# A minibinder for the reductase component of p-hydroxyphenylacetate 3-hydroxylase

The target, the reductase component of bacterial p-hydroxyphenylacetate 3-hydroxylase: MSESSVVGAIELDAQRHFRSTLAMFATGVAVITAPREEGAPVGITVASFNSVSLDPPLILFSVDRRCHSLGDLCATPRYAVNVLAEAQQDISNRFARANSGKWDGIDAGSHDASHVLLPDALATFECEPYAQHDGGDHVIFIGRVVRHQSRQDGRPLIFFGGKYRALDASPAAA

The starting binder, 66 residues long: MKPEMSDELIKRLAKEFKEAQKTFGNIDPEDVDPELAGKSGLMVIFEAKKFFNDESIKRLIKEIKK

One side of the site is the target's N-terminal helix, where G8, A9 and L12 form a nonpolar patch beside the charged D13, R16 and R19. The binder lays its first and third helices here. Its central loop and short second helix reach into a cleft lined by target residues I44 to A47, V63 to H68 and A96 to N99. Nearby, binder F24 meets target F159 and Y164.

All structures here are modelled, and all effects on binding are predicted from them rather than measured. Each variant is made from the best design so far, the baseline, and compared with it.

## The N-terminal helix and the rim of the cleft

We begin with V32→A + E47→W + F51→Q. Binder V32 grazes target A96 and A98. On the binder's third helix, E47 lies against target L12 and R16 and forms a salt bridge with R19, while F51 covers target G8, E11, L12 and Q15. The variant is predicted to engage the target far less strongly than the starting design and is dropped. It has no reliable placement to inspect. Removing both a salt bridge and an aromatic contact could explain that, but the edits cannot be separated.

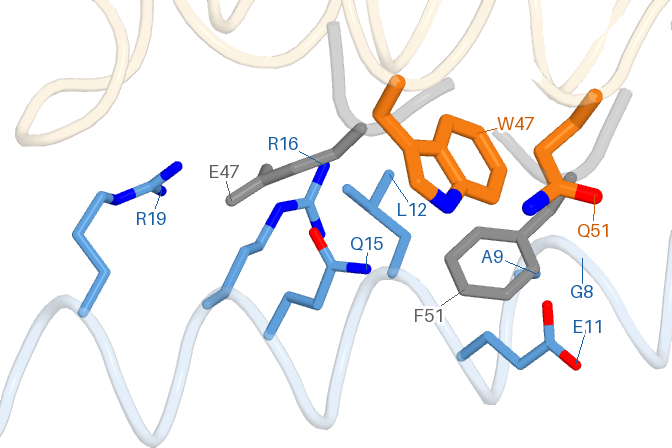
E47→W + F51→Q beside target L12, Q15, R16 and R19, with old side chains gray, new ones orange and target residues blue. Only one of the repeated predictions is pictured each time, with dashes for its possible hydrogen bonds; the text follows the consensus of the predictions, so the two can differ.

D33→E lengthens a binder loop residue that rests against target A96 and R97 and shares a backbone hydrogen bond with A96. The computed verdict is a gain, and E33 enters the baseline. It keeps those contacts, adds packing with target I44, C67 and A98, and hydrogen-bonds to the H68 backbone. The extra methylene probably lets the carboxylate reach across the cleft.

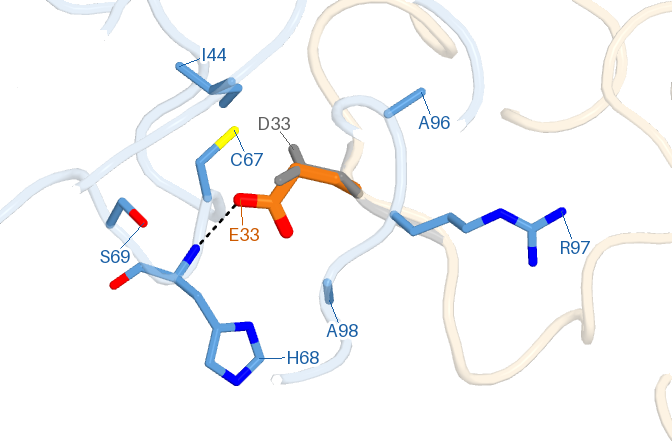
D33→E among target I44, C67, H68 and A96 to A98.

F51→Y adds a hydroxyl to a binder ring that now sits on target E11 and L12. The modelled complex binds about as tightly as the baseline, so F51 stays. Tyrosine keeps that packing, touches target G8 and hydrogen-bonds to Q15. Such a bond may do little more than replace one to water.

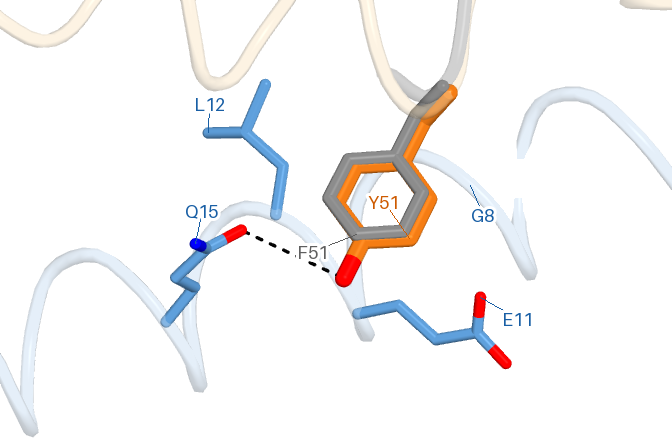
F51→Y against target G8, E11, L12 and Q15.

K50→A trims the neighbouring binder lysine, which only brushes target Q15. Introducing it leaves predicted affinity essentially unchanged, and it is not kept. Alanine makes no lasting contact, and the lysine seems to have had little to lose.

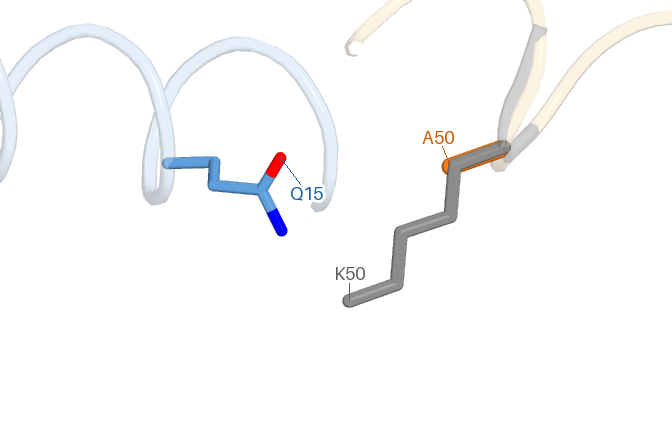
K50→A near target Q15.

E33→N puts a shorter, neutral side chain where the binder's glutamate spans from target A96 to H68. With it in place, the binder is expected to hold more loosely, so E33 stays. Asparagine retains only the contacts with target A96 and R97, just as aspartate did, which suggests that reach matters.

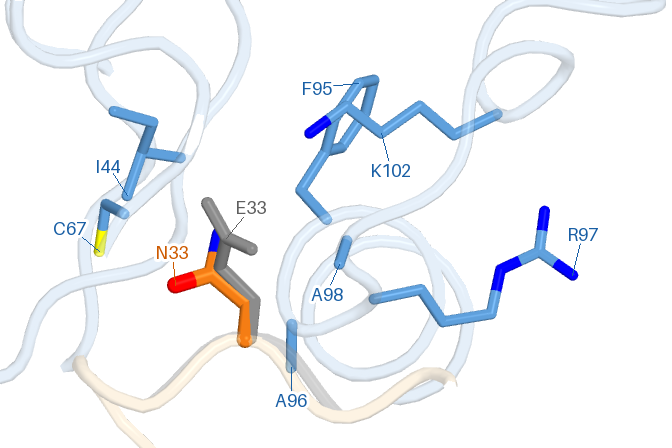
E33→N among target I44, C67, A96 and R97.

## The second helix and the cleft

In E19→Q + E35→D, binder E19 has no steady partner, while E35 lies against target I44, V46 and V63 and hydrogen-bonds to H138 and the D64 backbone. The variant is predicted to engage about as strongly as the baseline and is set aside. Binder Q19 stays out of contact. D35 preserves the hydrogen bonds and trades packing with target I44 for D64, so glutamate's length appears unnecessary here.

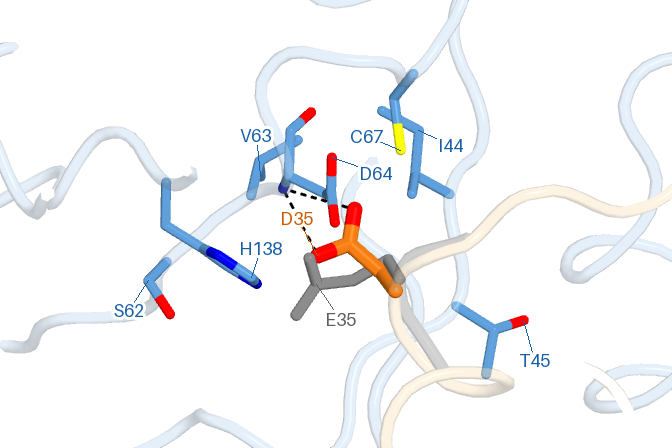
E35→D near target I44, V63, D64 and H138.

P3→G + E35→S + F51→Y shortens that same glutamate further, removes a binder proline resting on target S4 and S5, and revisits the ring over target E11 and L12. The predicted verdict is a gain, and all three edits are carried forward. Binder G3 and S35 touch the target only lightly, and Y51 adds target G8. Elsewhere, binder L36 gains a backbone-to-backbone hydrogen bond with target T45, and the backbone of binder M1 bonds to target S4. A smaller residue 35 may let the second helix settle against the target strand. F51→Y alone was neutral, but neither of the other edits is isolated.

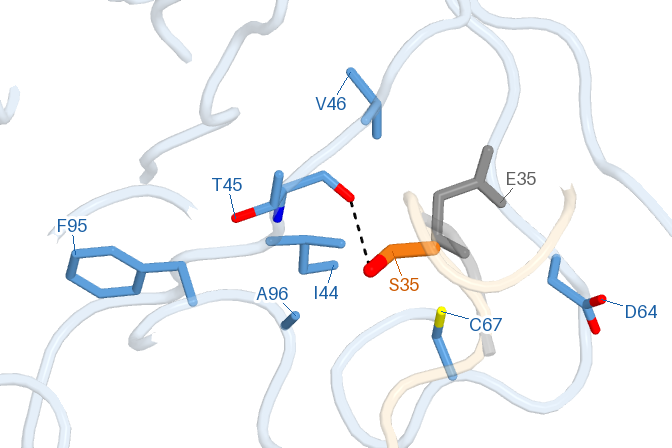
E35→S near target I44, T45, D64 and C67.

A37→F + G38→E enlarges two small binder residues that skim target R19. The modelled complex binds less tightly than the baseline, and both edits are dropped. Binder F37 meets target H138 and E38 meets target L22, so the contacts do not explain the loss. Crowding or a poorly solvated charge might.

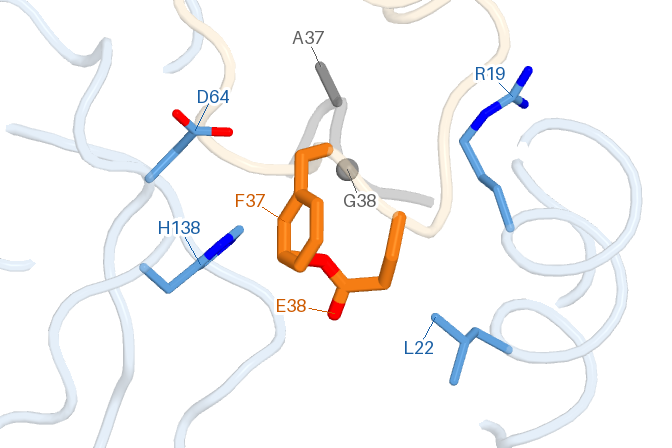
A37→F + G38→E near target R19, L22, D64 and H138.

In L36→Q + F46→Y + Y51→L, binder L36 nestles among target T45, A47 and F159, with its backbone bonded to T45. Binder F46 leans on target R66, and Y51 covers target G8, E11 and L12. Introducing these edits sharply lowers predicted affinity, and the baseline stands. Q36 is left with glancing contacts and L51 loses target G8, although Y46 keeps target R66 and adds a backbone hydrogen bond to it. I suspect the polar amide in leucine's hydrophobic seat, but the other edits may share the cost.

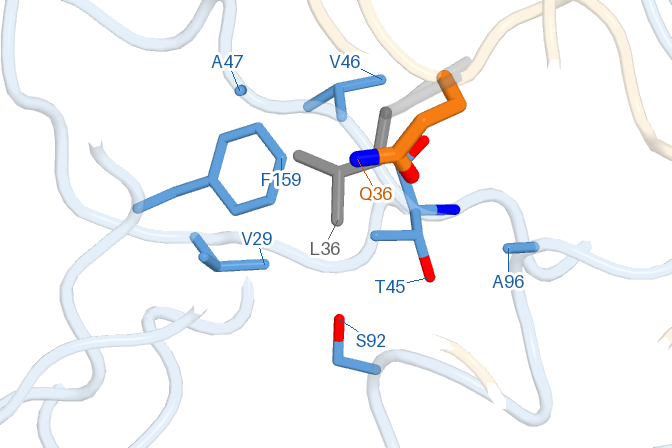
L36→Q among target T45, A47, A96 and F159.

## Charged contacts and their neighbours

E33→Q + E47→D + F52→Y neutralizes the binder glutamate bonded to target H68, shortens the one touching target L12, Q15 and R19, and adds a hydroxyl to the ring on target G8, A9 and L12. With these edits, the binder is expected to hold far more loosely, and none is kept. Q33 loses target H68 and bonds to the G43 and F95 backbones instead. D47 keeps its salt bridge but loses target Q15, and Y52 leaves target L12 and bonds to the S5 and A9 backbones. The new polar contacts apparently fail to repay what is lost.

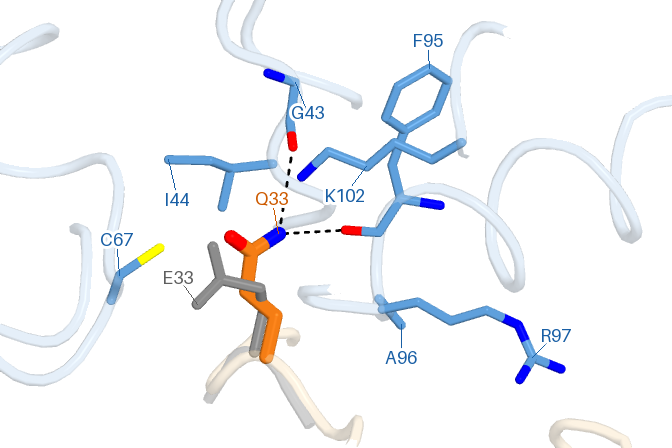
E33→Q among target G43, I44, C67, F95 and A96.

In R12→E + A37→F, binder R12 pairs with target D13 but sits close to the like charge of target R16, while A37 skims target R19. The variant is predicted to engage about as strongly as the baseline and is not adopted. Binder E12 forms a salt bridge with target R16, F37 meets target L22 and H138, and binder L9 loses its packing with target A9. The edits may each be neutral, or may cancel.

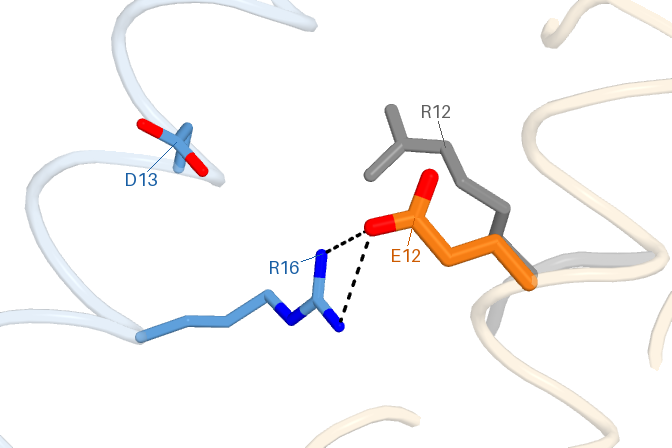
R12→E beside target D13 and R16.

R12→E + I45→V pairs the same charge reversal with a trim of binder I45, which has no steady target contact. The computed verdict is a gain, and both edits join the baseline. E12 again pairs with target R16 and V45 stays off the interface, while some packing with target A9 and L12 is lost. An acid plausibly suits this arginine-rich surface, with F37 perhaps masking the benefit earlier. Still, R12→E is never tested alone, and V45 could act through the binder's fold.

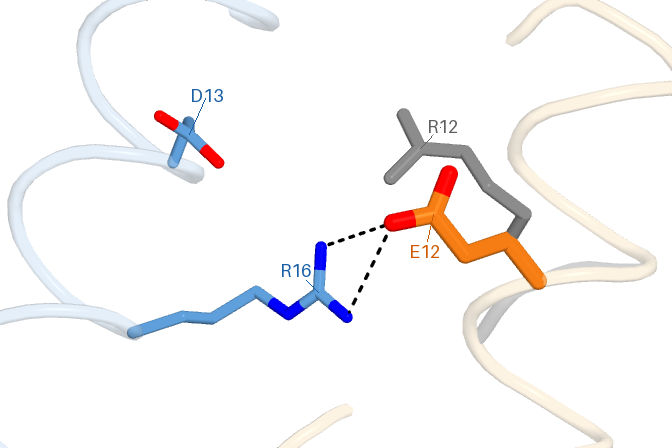
R12→E with target D13 and R16.

E33→G removes the binder side chain that reaches target C67 and H68. The modelled complex binds less tightly than the baseline, so glutamate stays. Glycine keeps only the backbone bond to target A96, and hydrogen bonds from binder F24 to target R97 and from binder S35 to target D64 also disappear. Lost reach and a more flexible loop probably both contribute.

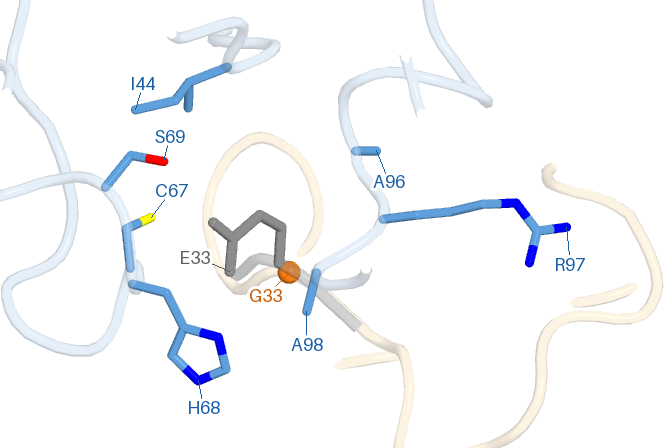
E33→G among target C67, H68, A96 and R97.

## The nonpolar patches

L9→V + F52→S shrinks binder L9, which grazes target A9, L12 and R16, and binder F52, which covers target G8, A9 and L12. Introducing the pair greatly decreases predicted affinity, and it is discarded. Neither new residue holds a target contact. Losing the ring is the likelier cause, since the target's small glycine and alanine leave a surface that a large side chain can fill, though the edits are not separated.

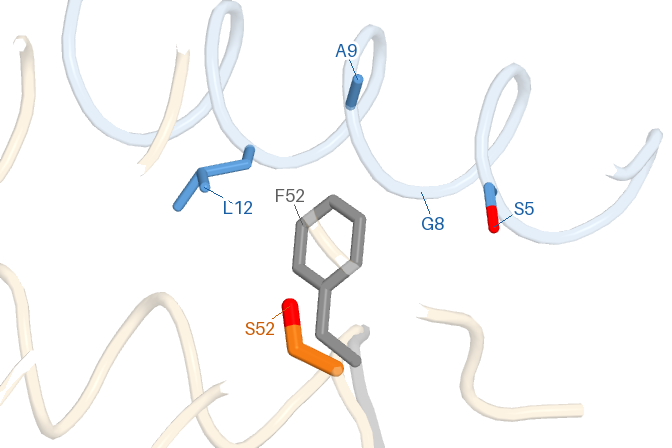
F52→S beside target S5, G8, A9 and L12.

In F24→H + S40→Q + M43→Q, binder F24 lies against target F159 and Y164 with its backbone bonded to R97. Binder S40 bonds through its backbone to target R19, against which binder M43 rests. With these edits, the binder is expected to hold more loosely, and the baseline stands. H24 keeps the aromatic contacts and hydrogen-bonds to target N93 and Y164 in place of R97. Both glutamines keep target R19, but binder L36 loses its backbone bond to target T45. The more polar set may shift the second helix in the cleft.

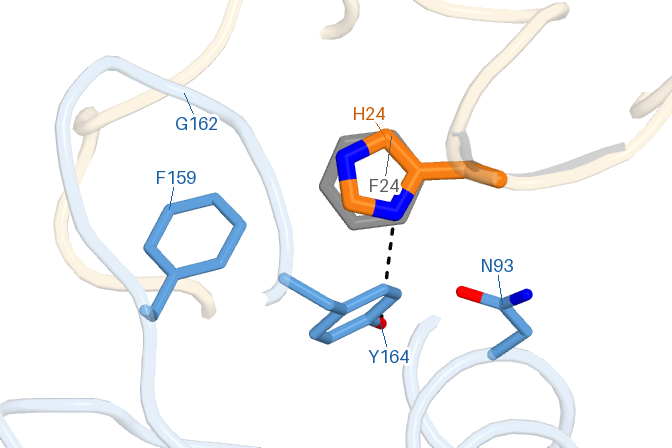
F24→H near target N93, F159 and Y164.

G3→Y + L36→Y + S40→D changes the binder glycine that brushes target S2, S4 and S5, the leucine seated among target T45, A47 and F159, and the serine bonded to target R19. The variant is predicted to engage far less strongly than the baseline and is dropped. Y3 gains packing with target S4, V7 and G8, and D40 keeps the backbone bond, but Y36 merely grazes target A47. Tyrosine is probably too bulky for this seat, as glutamine was probably too polar, though both came with other edits.

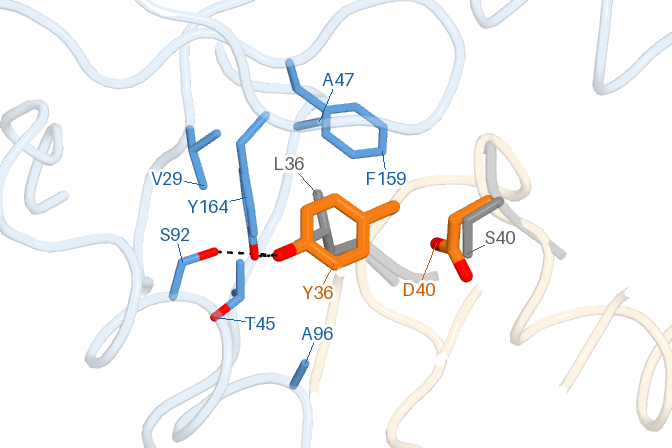
L36→Y + S40→D near target T45, A47, F159 and Y164.

## The whole interface

The best design carries P3→G + R12→E + D33→E + E35→S + I45→V + F51→Y. It is predicted to bind far better than the starting design, with a confidently modelled interface.

Its sequence: MKGEMSDELIKELAKEFKEAQKTFGNIDPEDVEPSLAGKSGLMVVFEAKKYFNDESIKRLIKEIKK

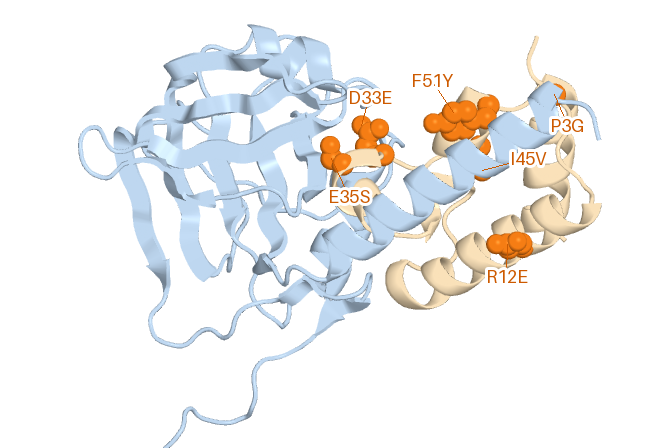
The final complex, with the target pale blue, the binder pale orange and side chains that differ from the start as orange spheres.

In the cleft, the predictions favor glutamate at binder position 33, long enough to reach target H68 while its backbone holds A96. This is the firmest lesson, because aspartate, asparagine and glycine each fare worse in single-edit comparisons. Combined edits point to leucine at 36, against target T45, A47 and F159, and to small residues at 35 and 38.

Along the target's N-terminal helix, the predictions favor aromatic cover for G8, A9 and L12, with phenylalanine at binder position 52 and either phenylalanine or tyrosine at 51. The best design meets target R16 and R19 with acids at binder positions 12, 16 and 47, although 16 is never varied. It also keeps binder F24 against target F159 and Y164, and binder M43 against target R19. Binder positions 19 and 50 appear to matter little.

The predictions disfavor shortening residue 33, putting a polar or bulky side chain at 36, and trading nonpolar packing at 24 or 52 for polar groups, even when those groups find new hydrogen bonds.